Designing a minibinder for an Acidilobus RecB-family nuclease-like protein

The target is a RecB-family nuclease-like protein from Acidilobus: MRKVIPVIHNTSSVQRLVDMARIVLSMNIDLLVATKVYGAAAQSGIAEAFRLLLKAGKGLVVLPELKDAVETYDGTQVFLVDKEHAAELVDPLSGDFTAGSNSPLMLVFNGSDAPFSPQELSLGKPIYIKGLSYRAGSTAEASLLLYGILR

The starting binder is: MDFPIADPEKYIYIALGPYPIAFEPKDGGRLRANKIIDEKNGKEYVFDYEVKSMKEAVKKAEKAVEEIAKR

The predicted pose of the binder on its target:
Amino acid sequence: MRKVIPVIHNTSSVQRLVDMARIVLSMNIDLLVATKVYGAAAQSGIAEAFRLLLKAGKGLVVLPELKDAVETYDGTQVFLVDKEHAAELVDPLSGDFTAGSNSPLMLVFNGSDAPFSPQELSLGKPIYIKGLSYRAGSTAEASLLLYGILR
Amino acid sequence: MDFPIADPEKYIYIALGPYPIAFEPKDGGRLRANKIIDEKNGKEYVFDYEVKSMKEAVKKAEKAVEEIAKR
Repeated sequence: MRKVIPVIHNTSSVQRLVDMARIVLSMNIDLLVATKVYGAAAQSGIAEAFRLLLKAGKGLVVLPELKDAVETYDGTQVFLVDKEHAAELVDPLSGDFTAGSNSPLMLVFNGSDAPFSPQELSLGKPIYIKGLSYRAGSTAEASLLLYGILR
Repeated sequence: MDFPIADPEKYIYIALGPYPIAFEPKDGGRLRANKIIDEKNGKEYVFDYEVKSMKEAVKKAEKAVEEIAKR
């Protein structure tokens, strides 16, 4: 099984952060990274996500900016899930997305309605899920991609 | 269990399994931590590191947790 590091980026939503932690747990992923967490997510969401992950012995790493996650886990192949700027459309049920490399994957999900900045977009390859006519949101996007990769 | 969250825009939180570590940013991009908390067993371990990058912080934390888990 190819190692995957999911990143939830730029969120003030407790629900989005906690839902990402539940997805990580349900798919037996070892680590969740959260970047640029603020507002209610910072105040209570991190603590809740940690409690969920702690029960299963899974890791949580919280970093200030997306570039910090990319630099910390510098051996990863980085993909940004971004419908508007996607350079490639991915079928999560296809073997092609995971084929040809043993490098760990970093999958970055946008936890905000605001787009990734140009500086953030330069950190990896923008992709999106083939066949979705509208942006589905970080929880749905993570569910589809992570399930497809790890099944 | 209570995991004290000061200001995550200010602090780097690394929790590897039951072992949270908080790194406080210092001048010049340095980070400092002085303990690892074992939330599952209610213990604290000395972890007195100052590191120069977030990559170093994560690496030091991973090694420290591996050593503690062997105990």

All structures and binding outcomes here are computed predictions, not experimental measurements.

Problem 1. Binder Y13 pairs its backbone with target V62 and rests against it, while binder M54 touches target P64 and D68. What does Y13L/M54H do? Solution. It is predicted to boost binding greatly and becomes the running best. L13 preserves the pairing, and H54 adds contact with target L63 and a hydrogen bond to D68. Histidine may suit this partly acidic patch, but neither mutation can be credited alone.

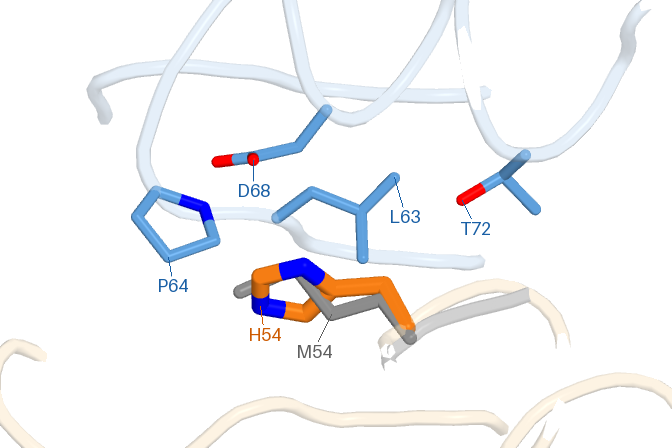
M54H, with the old side chain gray, the new one orange, and target L63, P64, D68 and T72 blue. The close-ups each come from a single predicted structure, whose polar contacts are dashed; the text counts only contacts that most of the models share.

Problem 2. Binder P20, in the second strand, lies against target F50. How does P20A fare? Solution. The modelled interface improves, and the mutation is kept. A20 still meets F50; binder G17 gains a backbone hydrogen bond to target K58, while binder P18 eases off target L54. Removing proline may let the strand and preceding loop settle better.

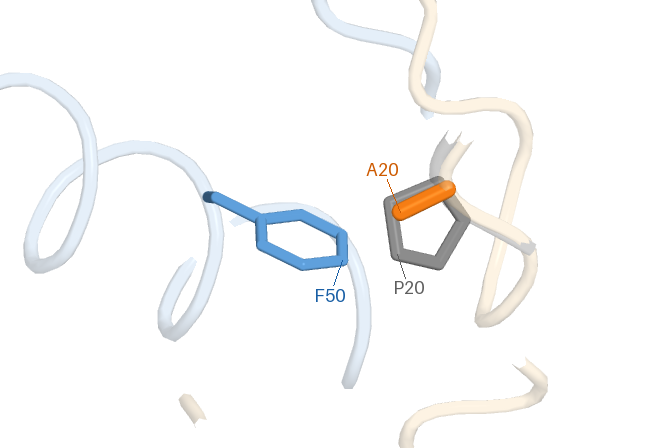
P20A beside target F50.

Problem 3. Binder M1 touches target A47 and F50, and binder I14 grazes target L60 and V61. What follows from M1H/I14A? Solution. The calculation strongly disfavors this variant, which is dropped. H1 only brushes target R51, A14 remains in marginal contact, and binder G17 loses its bond to target K58. Either lost hydrophobic side chain could be responsible.

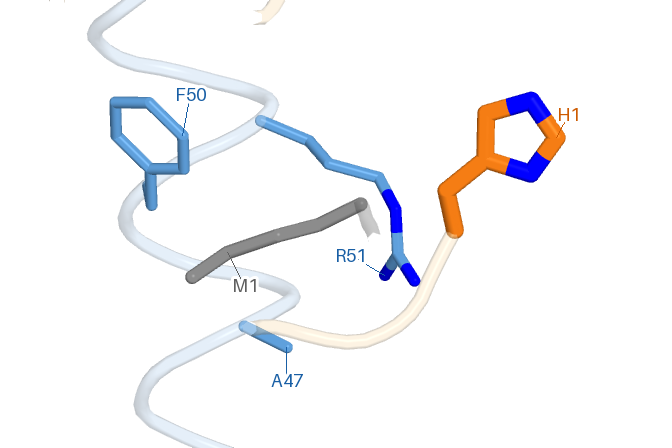
M1H near target A47, F50 and R51.

Problem 4. Binder strand residues P25, E44 and Y49 have no lasting target contact. What is the effect of P25M/E44I/Y49M? Solution. It is predicted to be beneficial and is carried forward. M25 reaches target P64, and binder I5 gains target A47, while I44 and M49 stay off the interface. The added nonpolar packing plausibly helps, though M25 is not tested alone.

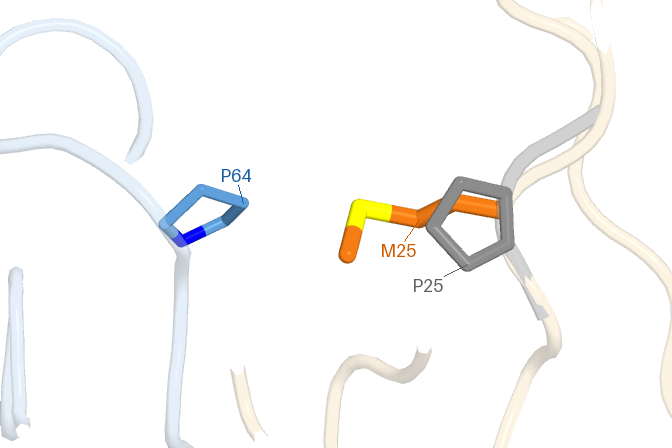
P25M beside target P64.

Problem 5. Binder L13 and A15 pair with target V62 and L60, A15 also touches target F50, and binder K55 forms a salt bridge with target D74. What happens with L13K/A15S/K55N? Solution. Predicted binding diminishes sharply, so the running best stands. The binder cannot be placed reliably, leaving its contacts unknown. Polar groups facing a hydrophobic surface and removal of the bridging charge are both possible causes.

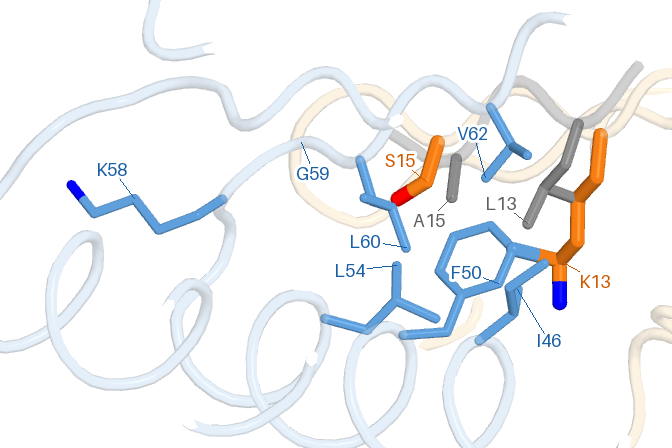
A15S and L13K with target residues including I46, F50, L60 and V62.

Problem 6. In a binder loop, G17 bonds to the backbone of target K58, and P18 skims target F50 and L54. How does G17Q/P18L compare? Solution. It is predicted to impair binding severely and is discarded. No trustworthy arrangement of the complex emerges. Replacing flexible glycine and rigid proline together may reshape the turn.

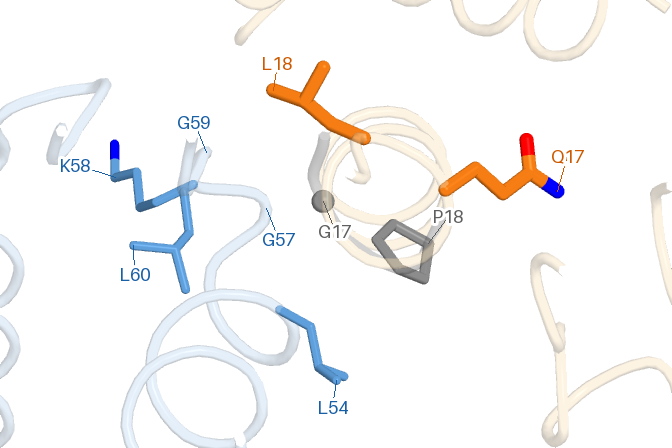
G17Q/P18L laid onto the earlier design's pose, near target L54, G57 and K58.

Problem 7. Binder loop residue P4 makes no persistent target contact. Does P4E matter? Solution. The mutation is predicted to be neutral and is not kept. E4 grazes target A47 while binder I5 loses its packing there, suggesting a minor rearrangement at the interface's edge.

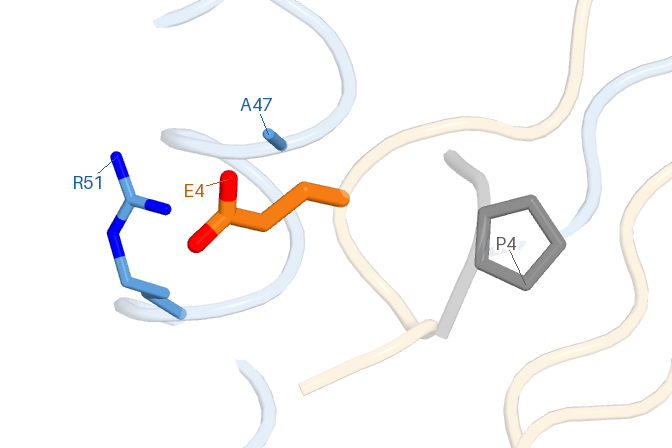
P4E near target A47 and R51, with the old binder laid onto the new pose.

Problem 8. Binder I5 touches target I46 and A47, binder L13 and A15 pair with the target strand, and binder H54 bonds to target D68. What does I5K/L13I/A15Q/H54N do? Solution. The modelled interface deteriorates, and the variant is dropped. Pairing at 13 and 15 and the D68 bond survive, but K5 disengages and N54 loses target P64. Q15 bonds to the backbone of target K58, while binder G17 no longer does. Reduced nonpolar packing may explain the decline.

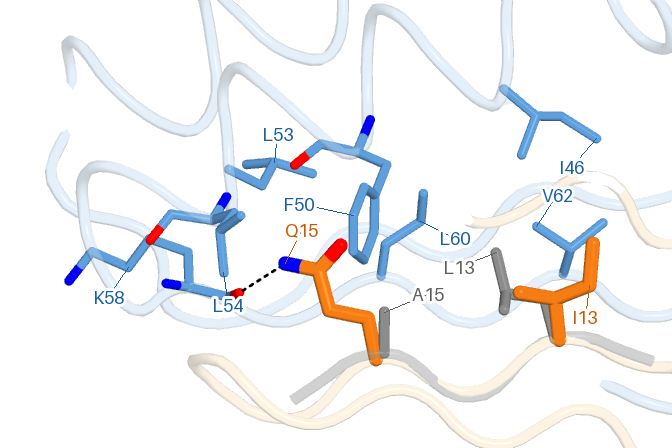
A15Q and L13I with target residues including I46, F50, K58, L60 and V62.

Problem 9. Binder G17 bonds to target K58, and binder H54 contacts target L63, P64 and D68. What comes of G17S/H54M? Solution. Predicted binding is essentially unchanged, and the running best stays. S17 trades the K58 bond for one to the backbone of target L54, touching L54 and G57. M54 gives up L63 and the hydrogen bond to D68. These changes may cancel, or each may matter little.

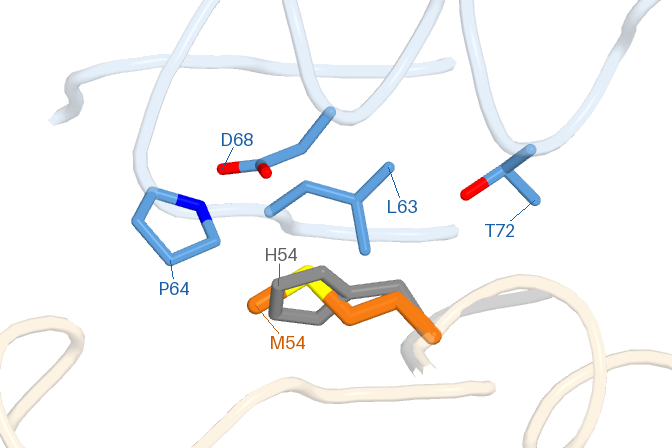
H54M among target L63, P64, D68 and T72.

Problem 10. Binder L13 sits against target V62, and binder A15 against target F50 and L60. How does L13Y/A15Y fare? Solution. The calculation is indifferent, and neither mutation is retained. Both tyrosines keep the backbone pairing; Y15 adds target I46, while binder I5 loses target A47. This face of the strand apparently has room for aromatic rings.

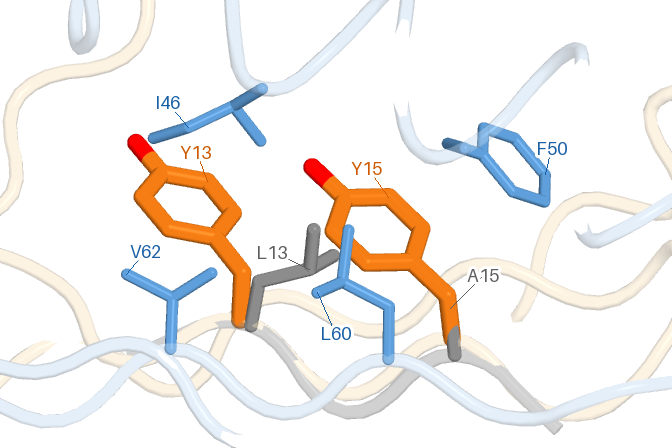
A15Y and L13Y with target I46, F50, L60 and V62.

Problem 11. Binder A6 and K40, in loops, and K26 and G42, in strands, lack stable target contacts. What does A6P/K26L/K40E/G42K change? Solution. It is predicted to improve binding and becomes the running best. None of the new residues engages the target, so contacts do not explain the gain.

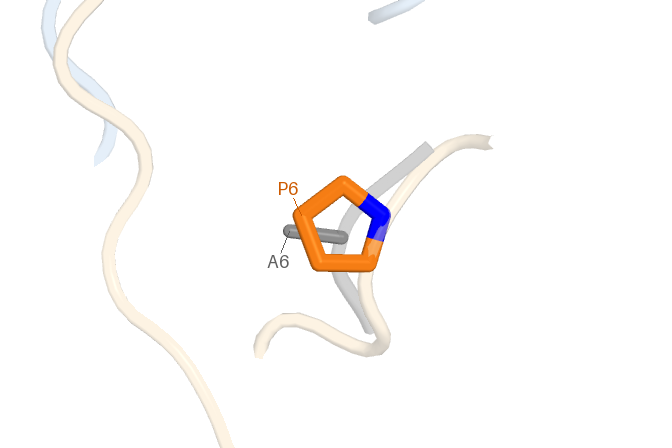
A6P, with no target residue close enough to draw.

Problem 12. Binder K42 is off the interface, whereas binder H54 hydrogen-bonds to target D68. What happens on reverting both, with K42G/H54M? Solution. The predicted effect is neutral, so K42 and H54 stay. M54 loses that bond and target L63, while binder K55 and V58 gain packing against target D74 and Y73, respectively. The hydrogen bond seems dispensable here.

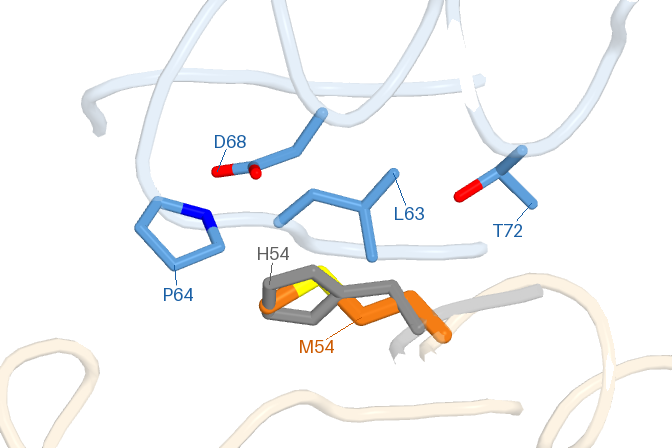
H54M beside target L63, P64, D68 and T72.

Problem 13. Binder D48 lies in a loop without sustained target contact. What does D48N do? Solution. The modelled interface holds level, and D48 is retained. N48 also stays clear of the target, so this charge probably matters little.

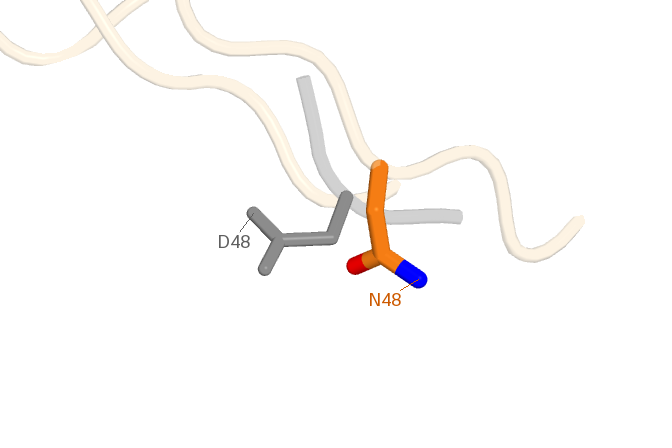
D48N, with no target residue within drawing range.

Problem 14. Binder I14 lightly touches target L60 and V61, and binder H54 meets target L63, P64 and D68. How does I14M/H54M compare? Solution. It is predicted to be deleterious and is set aside. M14 settles against V61 and M54 keeps P64 and D68, but binder A15 loses its packing against L60, and binder G17 its bond to target K58. Since two neutral variants contain H54M, suspicion falls on I14M, which may shift the strand.

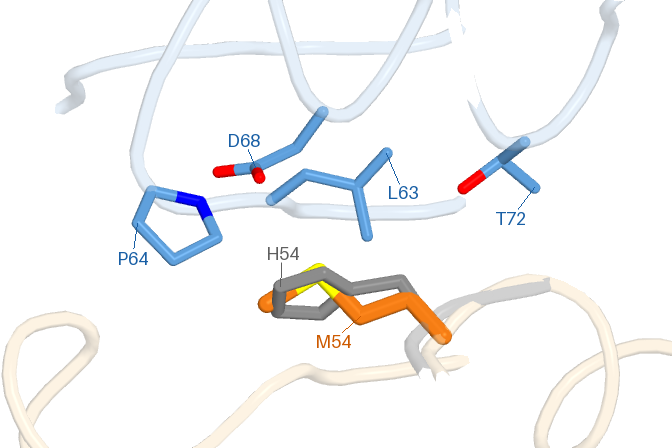
H54M with target L63, P64, D68 and T72.

Problem 15. Binder I12 touches target L63 and P64, binder L13 target V62, and binder E39 target F50 and L54. What results from I12M/L13Y/E39Q? Solution. The modelled interface deteriorates greatly, and the running best stands. Y13 adds target I46 and L60, but M12 loses P64 and Q39 loses L54. Binder A15 stops packing against L60, and the hydrogen bonds to target K58 and D68 vanish. Such scattered losses suggest that the combination seats the binder less well.

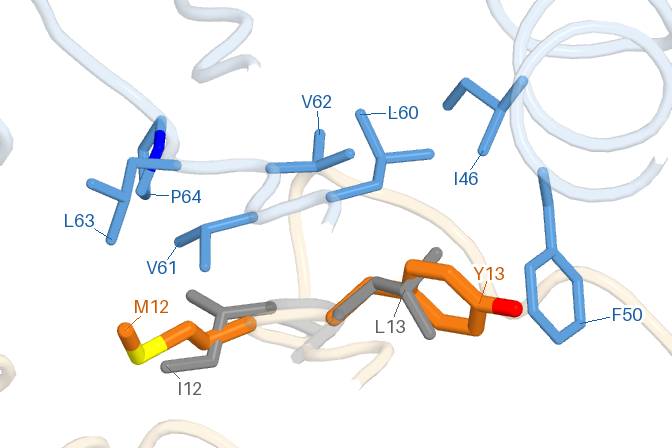
L13Y and I12M with target residues including I46, L60, V62, L63 and P64.

Problem 16. Neither binder D2, in the opening loop, nor binder A69, in the helix, consistently touches the target. What does D2I/A69I do? Solution. The calculation favors it, and both mutations are kept. Neither isoleucine engages the target, but binder M1 now lies against target A47, F50 and R51. I2 may reposition its neighbor, though its effect is not isolated.

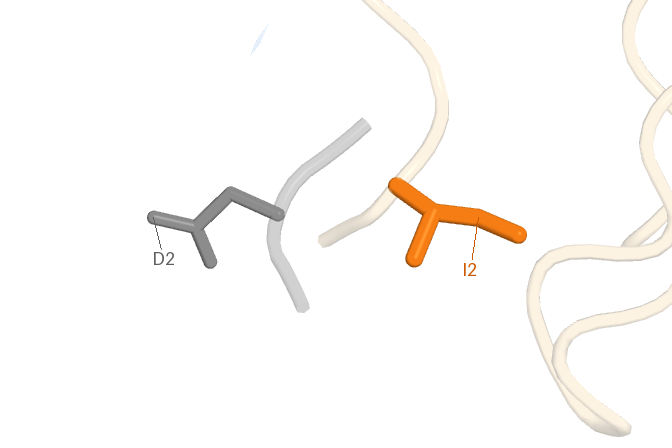
D2I, with the old binder laid onto the new pose and no target residue near enough to draw.

Variant 16 is the best overall, predicted to bind far better than the start: MIFPIPDPEKYILIALGPYAIAFEMLDGGRLRANKIIDEENKKIYVFDMEVKSHKEAVKKAEKAVEEIIKR

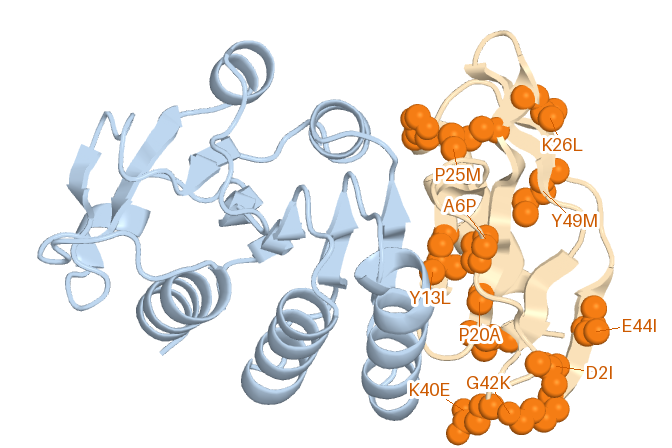
The final complex, with the target pale blue, the binder pale orange, and side chains that differ from the start as orange spheres.

The predictions favor a binder strand that pairs through positions 13 and 15 with target V62 and L60. Leucine and alanine serve there, and a pair of tyrosines is tolerated. Alanine is preferred to proline at binder position 20, and a small residue at 17 appears to help the loop hydrogen-bond to the target backbone.

Around that strand, the favored design is largely nonpolar: binder M1, F3, I5, P8 and A20, joined by E39, cover the target's helical surface around I46 and F50, while binder I12 and M25 meet target P64. On the binder helix, position 54 accepts histidine or methionine, V58 touches target T72, and K55 offers a positive charge to target D74.

The calculation disfavors variants that put lysine at binder position 5 or 13, replace G17 and P18 with larger residues, or alter I12 or I14, although each warning comes from mutations made in combination.